# Mutations at the interface of a nanobody with FliW

The nanobody covers a surface of the Paenibacillus flagellar assembly factor FliW where hydrophobic strand residues meet a short stretch of helix and several loops, one of them acidic.

Target sequence: MIVASTRFGKLDIPQEEIYRFVEPLFGFPELLEYAVIHQESEDIFEYLQAVGEPDLTFIVVDPFTLFPEYEFDLNDVWKKRLSIDSAEDIEVKVILTVRSQSDITANLKAPIIFNTRNKNAVQIVLDNSPYSIQHSLLGGEK

Starting nanobody: EVQLVESGGGLVQAGGSLRLSCVASGITFGFPIMAWYRQPPGNERDWVATIVGGRTYYADSVKGRFTVSRDNAKNTLYLQMNSLEPEDTATYYCWDYVAFIWGQGTLVTVSS

Here is the predicted structure of the unmutated complex.
């Protein structure tokens, strides 16, 4: 299918590679379909492009690469809702928020869980975790 | 409008060193998230290194030999390349993940 993006132009993405969110991303209640876009497979950053909203593109990253101590348990409710059969089917990404060139944060409290086999996805909240929704990438970590 | 301009490429013997610079022009302050990519002759662009905050990440092929750094006061990204091999021959580009822009590239040729 053709996915229009202000940042990438028109992309021809196979329908089977489009992620469907079982609940909308927080703040975007009318958008359920997203494409994951990367320029090179080894690059640690990727983009999450909304299908049907060309202006909506998120920068996303594997939080375990940025923060090796990052951890959480995915509860059985979400495993069932995502139809997860194996840990090999799971990828985790967190959204970056860019407020200025000197203020960039990662939402470590609300990761997105992707089932790479069936392309189901959801953003969850880690209610009992110490993680911040605005973890600084530029100034708060040594 | 923001532009990225790479410089410092050239011809270098295998085992040698070279330092690349990428200067952001226009109204750009500080460093959001930046990368170096390279395009070997006749091939696609490969990711080389990324810097975000004080963290750096490298492709396996350059780990231990290349170092990315930045100078926020000069709005400049650097790539220090040591122990160069002929396989490092490529046009090197800087990439701004936030502004979604490429530089023009600087050619590095490593002779055996």
């Amino acid at each position: 299918m053709i996915v229009a993006s202000t940042r990438f132009g028109k992309l021809d993405i196979p329908q089977e590679e489009i992620y469907r969110f079982v609940e909308p991303l927080f703040g975007f209640p009318e958008l359920l379909e997203y494409a994951v876009i990367h320029q090179e497979s080894e690059d640690i950053f990727e983009y999450l492009q909304a299908v049907g909203e060309p202006d909506l593109t998120f920068i996303v990253v594997d939080p375990f690469t940025l923060f090796p101590e990052y951890e959480f348990d995915l509860n059985d409710v979400w495993k069932k809702r995502l139809s997860i059969d194996s840990a090999e089917d799971i990828e985790v990404k967190v959204i970056l928020t860019v407020r200025s060139q000197s203020d960039i944060t990662a939402n470590l409290k609300a990761p997105i869980i992707f089932n790479t086999r069936n392309k189901n996805a959801v953003q969850i909240v880690l209610d009992n975790s110490p993680y911040s929704i605005q973890h600084s990438l530029l100034g708060g970590e040594k | 409008e923001v532009q990225l301009v790479e410089s410092g490429g050239g011809l270098v013997q295998a085992g040698g060193s070279l330092r690349l610079s990428c200067v952001a022009s226009g109204i750009t302050f500080g460093f959001p998230i930046m990368a170096w990519y390279r395009q070997p002759p006749g091939n696609e662009r490969d990711w080389v290194a990324t810097i975000v905050g004080g963290r750096t990440y490298y492709a396996d092929s350059v780990k231990g030999r290349f170092t990315v750094s930045r100078d926020n006061a000069k709005n400049t990204l650097y790539l220090q390349m040591n122990s160069l091999e002929p396989e490092d021959t490529a046009t090197y580009y800087c990439w701004d993940y936030v502004a979604f822009i490429w530089g023009q590239g600087t050619l590095v040729t490593v002779s055996s």

All structures and binding changes described here are computed, not measured. Numbering is sequential along each chain and follows no antibody scheme. Each step mutates the parent sequence, meaning the best design so far.

## 1. Thr28Ser + Tyr97Phe

Applied to the parent sequence, Thr28Ser + Tyr97Phe is predicted to strongly disfavor binding. In the parent, Tyr97 of CDR3 lies against target Asp43 and Phe45 and hydrogen-bonds to Asp43, while Thr28 of CDR1 only grazes target Gln101. The mutant has no reliable pose and is dropped. Loss of the tyrosine hydroxyl is a plausible cause, though the mutations are not tested separately.

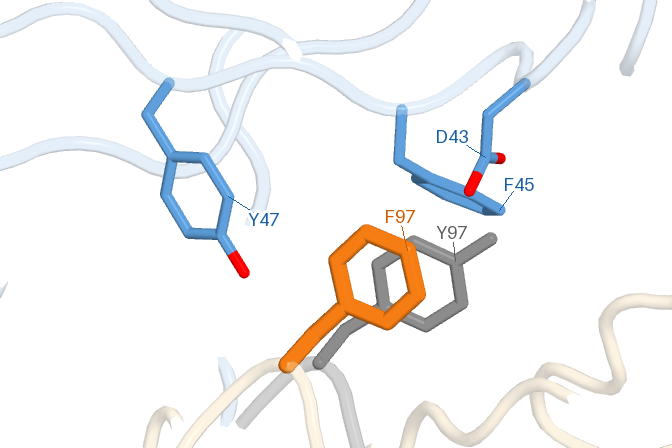
Tyr97Phe is shown with the old side chain in gray, the new one in orange, and target Asp43, Phe45 and Tyr47 in blue. In every panel, a dashed line is a polar contact in that particular model; the text counts only contacts that most of the models share.

## 2. Thr50Ser + Tyr97Trp

Should the binder carry Thr50Ser + Tyr97Trp, its affinity is expected to fall sharply. Thr50 of CDR2 rests on target Ile44 and Phe45. Serine removes a methyl group there, and tryptophan at 97 may be unable to reach target Asp43 as tyrosine does. No convincing complex emerges, and the parent stays.

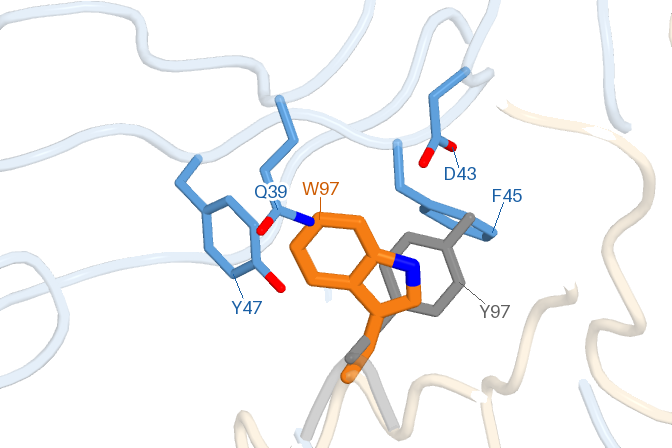
Tyr97Trp is overlaid on the parent's pose beside target Gln39, Asp43, Phe45 and Tyr47.

## 3. Phe31Arg + Ile33Ser

The prediction classes Phe31Arg + Ile33Ser as strongly affinity-reducing. In CDR1, Phe31 has no stable target contact, whereas Ile33 meets target Phe45 and Ile104. A small polar serine probably leaves that hydrophobic patch poorly covered. The mutant cannot be placed with confidence and is discarded.

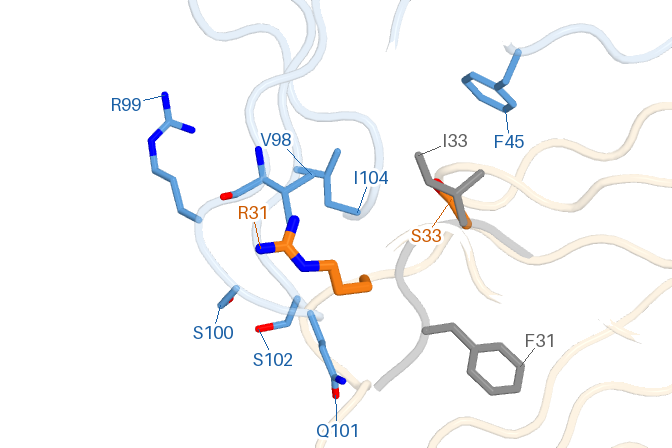
Phe31Arg + Ile33Ser is superposed on the parent's pose near target Phe45, Gln101 and Ile104.

## 4. Ile33Gln + Tyr97Thr

Introduced into the parent, Ile33Gln + Tyr97Thr heavily disfavors modelled binding. Glutamine would bring a polar amide to target Phe45 and Ile104. Threonine keeps a hydroxyl at 97 but is probably too short to reach target Asp43. Either could explain the lack of a dependable pose, and neither is kept.

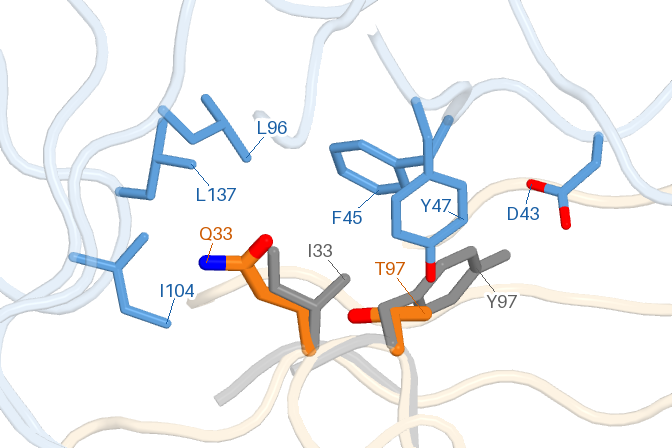
Ile33Gln + Tyr97Thr is laid onto the parent's pose with target Asp43, Phe45 and Ile104.

## 5. Arg55Pro + Tyr97Thr

If the binder carries Arg55Pro + Tyr97Thr, its predicted affinity drops steeply. Arg55 of CDR2 leans on target Phe67 and hydrogen-bonds to the backbone of target Leu137. Proline cannot donate that bond and may distort the loop, while position 97 again loses its ring. The binding mode is unresolved, and the parent stands.

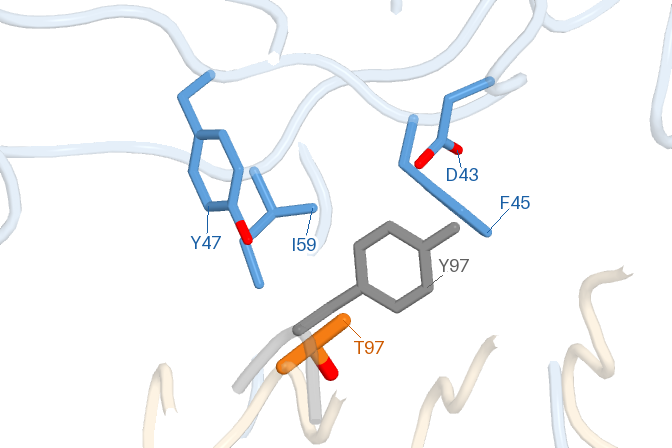
Tyr97Thr is overlaid on the parent's pose among target Asp43, Phe45, Tyr47 and Ile59.

## 6. Phe29Arg + Tyr57Asn

The Phe29Arg + Tyr57Asn mutant is computed to be strongly affinity-reducing. Binder Phe29 only brushes target Gln101, while Tyr57 of CDR2 spans target Ile44, Thr65 and Leu66. Asparagine may be too short to cover that surface, or the new charge may disturb CDR1. With no trustworthy pose the cause stays open, and the pair is dropped.

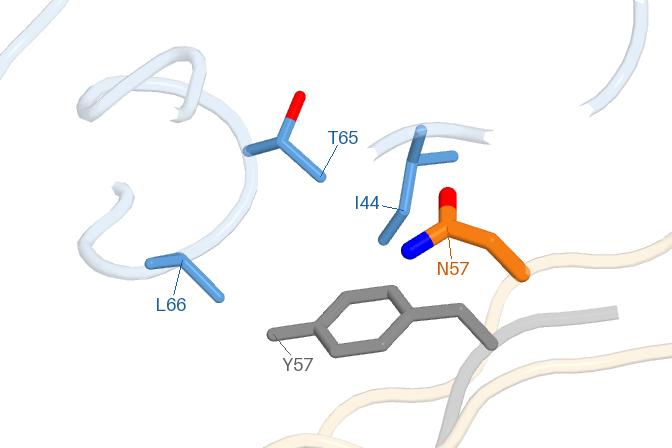
Tyr57Asn appears with target Ile44, Thr65 and Leu66.

## 7. Trp95Phe + Tyr97Arg

Applied to the parent, Trp95Phe + Tyr97Arg is predicted to greatly disfavor binding. Trp95 of CDR3 lies against target Gln39, and phenylalanine offers less surface. Arginine at 97 could in principle pair with target Asp43, yet no reliable complex results, suggesting that opposite charge alone is not enough. The parent is retained.

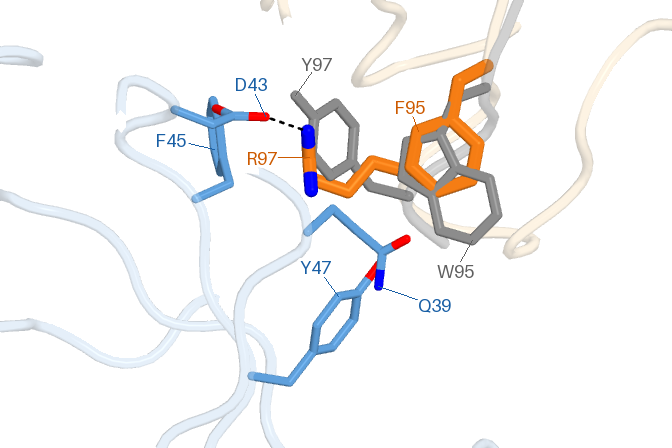
Trp95Phe + Tyr97Arg is drawn with target Gln39, Asp43, Phe45 and Tyr47.

## 8. Val52Arg + Gly54Ser

Should the binder carry Val52Arg + Gly54Ser, a large fall in affinity is expected. Val52 of CDR2 sits against target Phe45 and Leu137, a nonpolar site likely to suit a long, charged arginine poorly. Binder Gly54 has no steady contact, though its flexibility may matter to the loop. The mutant finds no clear pose and is set aside.

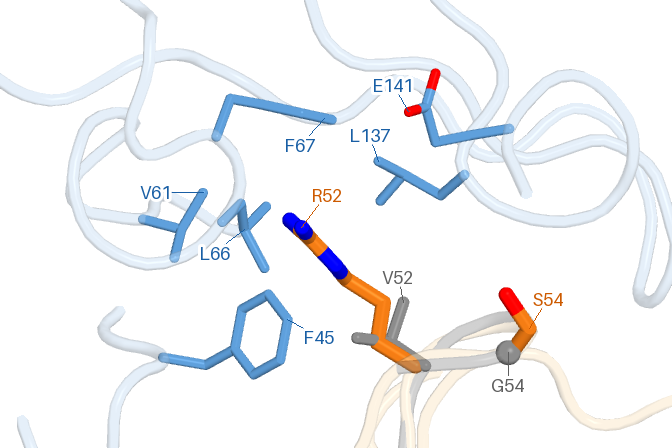
Val52Arg + Gly54Ser is superposed on the parent's pose near target Phe45, Phe67 and Leu137.

## 9. Thr50Met + Arg55Ile

The prediction classes Thr50Met + Arg55Ile as severely affinity-reducing. Methionine may crowd target Ile44 and Phe45, where the compact Thr50 fits, and isoleucine cannot reproduce the hydrogen bond from Arg55 to the target backbone. The mutant's placement is uncertain, and the parent is unchanged.

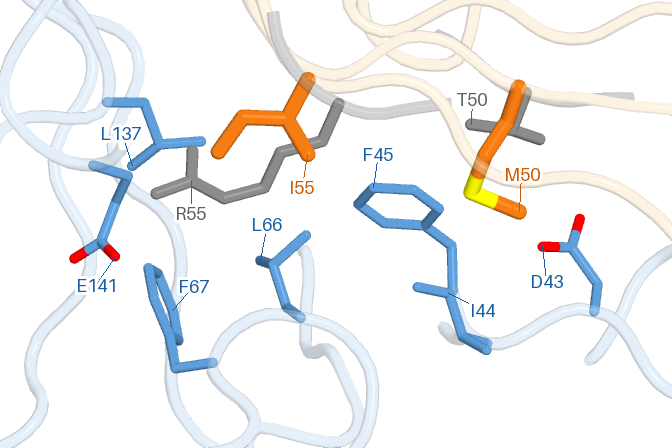
Thr50Met + Arg55Ile is shown with target Ile44, Phe45, Phe67 and Leu137.

## 10. Thr28Tyr + Phe100Tyr

In the parent sequence, Thr28Tyr + Phe100Tyr is predicted to be roughly binding-neutral. Binder position 28 loses its faint contact with target Gln101, and Tyr100 of CDR3 meets target Arg7, Phe8 and Tyr47 just as phenylalanine does. The added hydroxyl appears tolerated but finds no hydrogen-bond partner on the target. The pair is not carried forward.

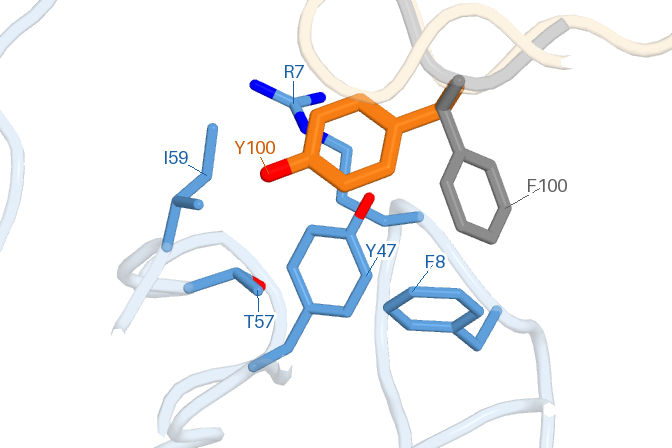
Phe100Tyr appears beside target Arg7, Phe8 and Tyr47.

## 11. Thr28Ala + Tyr97Asp

If the binder carries Thr28Ala + Tyr97Asp, its computed affinity falls sharply. Binder Thr28 is peripheral, so the likelier cause is aspartate at 97, which removes the ring from target Phe45 and would put a like charge beside target Asp43. No credible pose is found, and the pair is rejected.

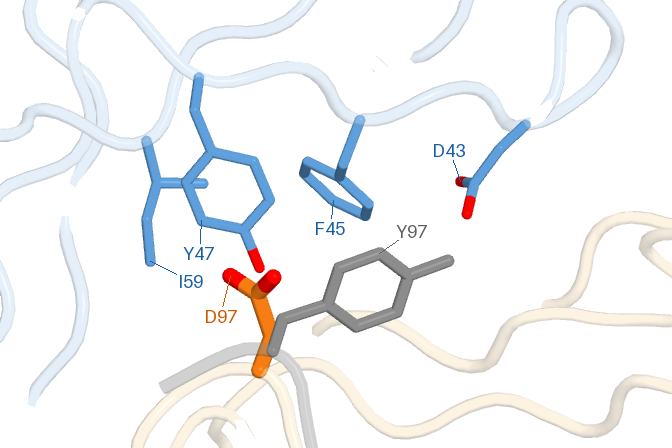
Tyr97Asp is laid onto the parent's pose with target Asp43, Phe45 and Tyr47.

## 12. Arg55Lys + Tyr97Ser

The Arg55Lys + Tyr97Ser mutant is modelled as strongly affinity-reducing. Lysine preserves the charge at 55, but serine has neither the ring nor the reach with which Tyr97 engages target Asp43 and Phe45. As with every earlier replacement of Tyr97, the pose is unreliable, which suggests that ring and hydroxyl are needed together. The parent stays.

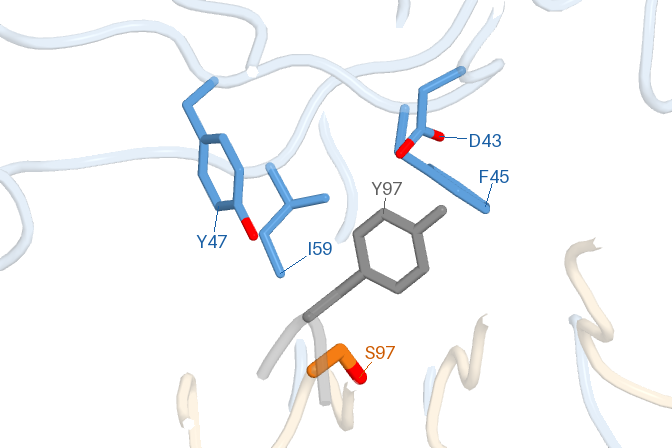
Tyr97Ser is overlaid on the parent's pose near target Asp43, Phe45 and Tyr47.

## 13. Phe31Met + Ile33Phe

Applied to the parent, Phe31Met + Ile33Phe is predicted to favor binding. Phe33 keeps the isoleucine's contact with target Phe45 and exchanges target Ile104 for Ile59 and Leu96. Met31 only skims target Gln101, so fuller coverage of the hydrophobic strands by the new ring is the likelier explanation, though it is not isolated.

Nearby, binder Pro32 gains target Val98, Val52 gains target Ile104, and Tyr57 trades target Thr65 for Phe45. Binder Trp47 and Thr50 lose touch with target Ile44. The mutant becomes the parent sequence.

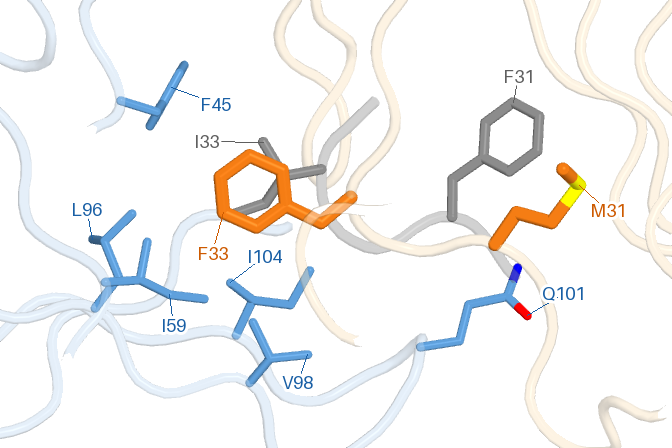
Phe31Met + Ile33Phe is drawn with target Phe45, Ile59, Leu96, Gln101 and Ile104.

## 14. Gly30Asn + Val52Ser

Should the binder carry Gly30Asn + Val52Ser, its affinity is expected to drop steeply. Binder Gly30 only grazes target Gln101, but Val52 now nestles among target Phe45, Ile104 and Leu137. Pairs placing either serine or arginine at 52 lack a dependable pose, consistent with a need for a nonpolar side chain. Neither mutation is kept.

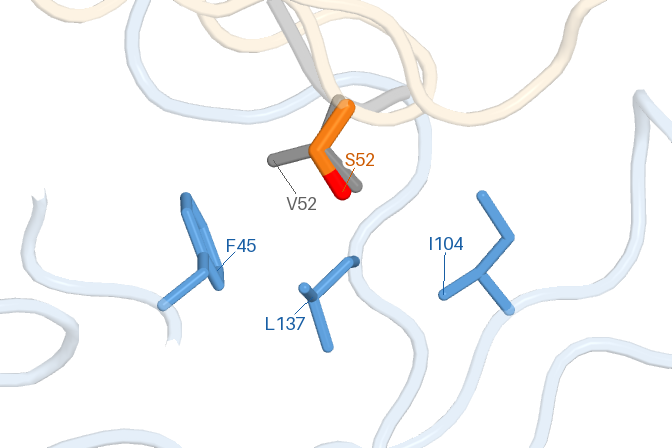
Val52Ser is shown among target Phe45, Ile104 and Leu137.

## 15. Gly53Lys + Trp95Tyr

The prediction classes Gly53Lys + Trp95Tyr as strongly affinity-reducing. Where Gly53 makes only glancing contact, Lys53 lies along target Ser102, Ile104 and Leu138 and hydrogen-bonds to the backbone of target Gln101. Tyr95 stays against target Gln39 and adds hydrogen bonds to it and to target Tyr47. Binder Pro32 loses target Val98, but the contacts do not account for so large a decline. The parent is retained.

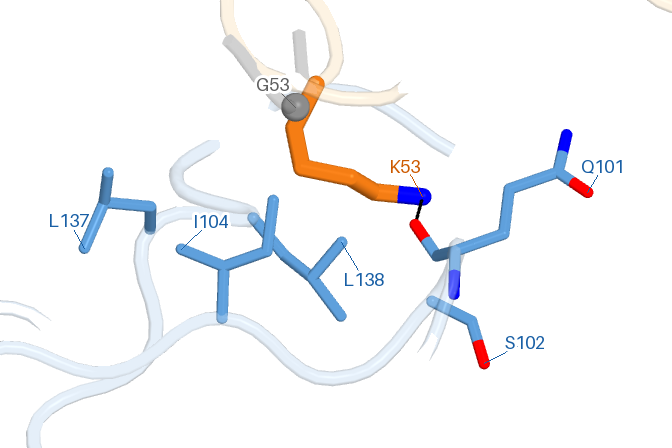
Gly53Lys appears with target Gln101, Ser102, Ile104 and Leu138.

## 16. Arg55Tyr + Tyr57Gln

Introduced into the parent, Arg55Tyr + Tyr57Gln favors modelled binding. In this parent, Arg55 only brushes target Leu66, Phe67 and Leu137, whereas Tyr55 settles against them and extends to target Gly140 and Glu141. A broad ring plausibly suits this largely nonpolar patch better than a flexible, charged chain. Gln57, longer than the asparagine of step 6, keeps target Ile44 and Leu66 while losing Phe45.

Main-chain hydrogen bonds also form from binder Phe29 to target Gln101 and from binder Gly54 to target Leu137, and target Ile104 passes from binder Val52 to Pro32. Both mutations are carried forward.

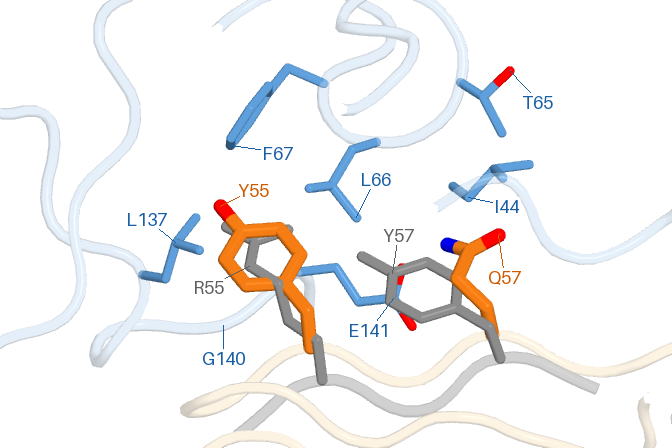
Arg55Tyr + Tyr57Gln is drawn with target Ile44, Leu66, Phe67, Leu137 and Glu141.

## 17. Pro32Ser + Tyr55His

If the binder carries Pro32Ser + Tyr55His, its predicted affinity falls sharply. Pro32 fits against target Val98, Gln101 and Ile104, whereas serine offers only a hydrogen bond to the Gln101 backbone. The smaller His55 retains target Leu66 and Phe67 but loses Leu137, Gly140 and Glu141. The nanobody shifts on the target, perhaps because packing thins in both loops, and the pair is discarded.

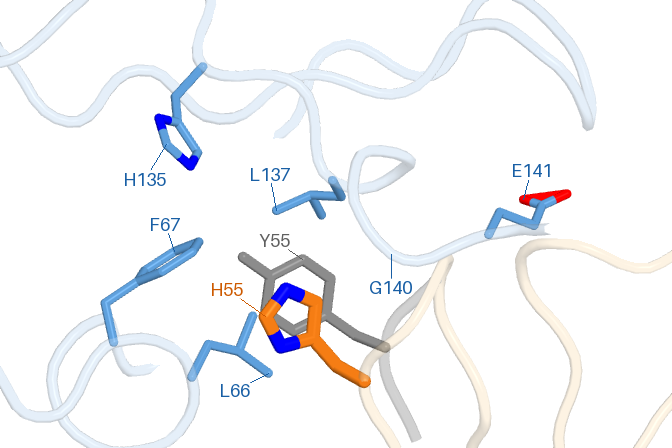
Tyr55His is shown beside target Leu66, Phe67, Leu137, Gly140 and Glu141.

## 18. Thr56Glu + Phe100Val

The Thr56Glu + Phe100Val mutant is computed to be affinity-enhancing. Binder position 56 has no stable target contact before or after, and Val100 meets the same target Arg7, Phe8 and Tyr47 as phenylalanine, so the direct contacts do not explain the gain. A small readjustment may contribute, since binder Trp95 now reaches target Tyr47, Val52 regains target Ile104, and framework Asn72 hydrogen-bonds to target Gln101. Both mutations are kept.

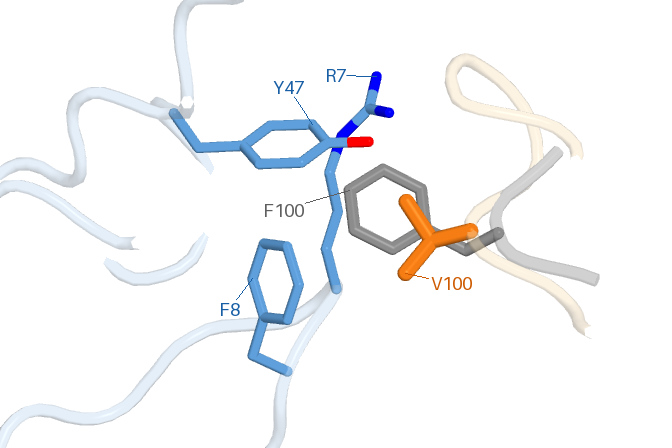
Phe100Val appears with target Arg7, Phe8 and Tyr47.

## The resulting design and what FliW favors

The best design carries Phe31Met + Ile33Phe + Arg55Tyr + Thr56Glu + Tyr57Gln + Phe100Val. It has a confidently modelled interface and is predicted to bind far better than the starting nanobody.

Final sequence: EVQLVESGGGLVQAGGSLRLSCVASGITFGMPFMAWYRQPPGNERDWVATIVGGYEQYADSVKGRFTVSRDNAKNTLYLQMNSLEPEDTATYYCWDYVAVIWGQGTLVTVSS

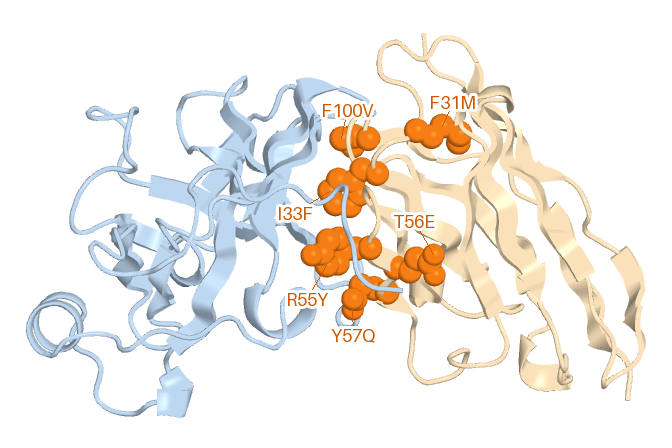
The final complex is shown with the target in pale blue, the binder in pale orange, and side chains that differ from the start as orange spheres.

Because the mutations come in pairs, preferences at single positions are inferences. The predictions favor a binder that surrounds target Phe45 and its hydrophobic neighbors with closely fitting side chains: proline at 32, phenylalanine at 33, a compact threonine at 50 and a small nonpolar valine at 52. Tyrosine at binder position 97 is the most consistent preference, combining a ring against target Phe45 with a hydrogen bond to target Asp43.

Around this center, the predictions favor tyrosine at 55 to cover target Leu66, Phe67 and Leu137, a side chain at 57 long enough to span target Ile44 and Leu66, and tryptophan at 95 beside target Gln39. Binder position 100 is more permissive, accepting phenylalanine, tyrosine or valine. They disfavor replacing Tyr97, shrinking Trp95, or putting polar or charged residues at binder positions 32, 33 and 52, and extra hydrogen bonds alone do not ensure better predicted binding.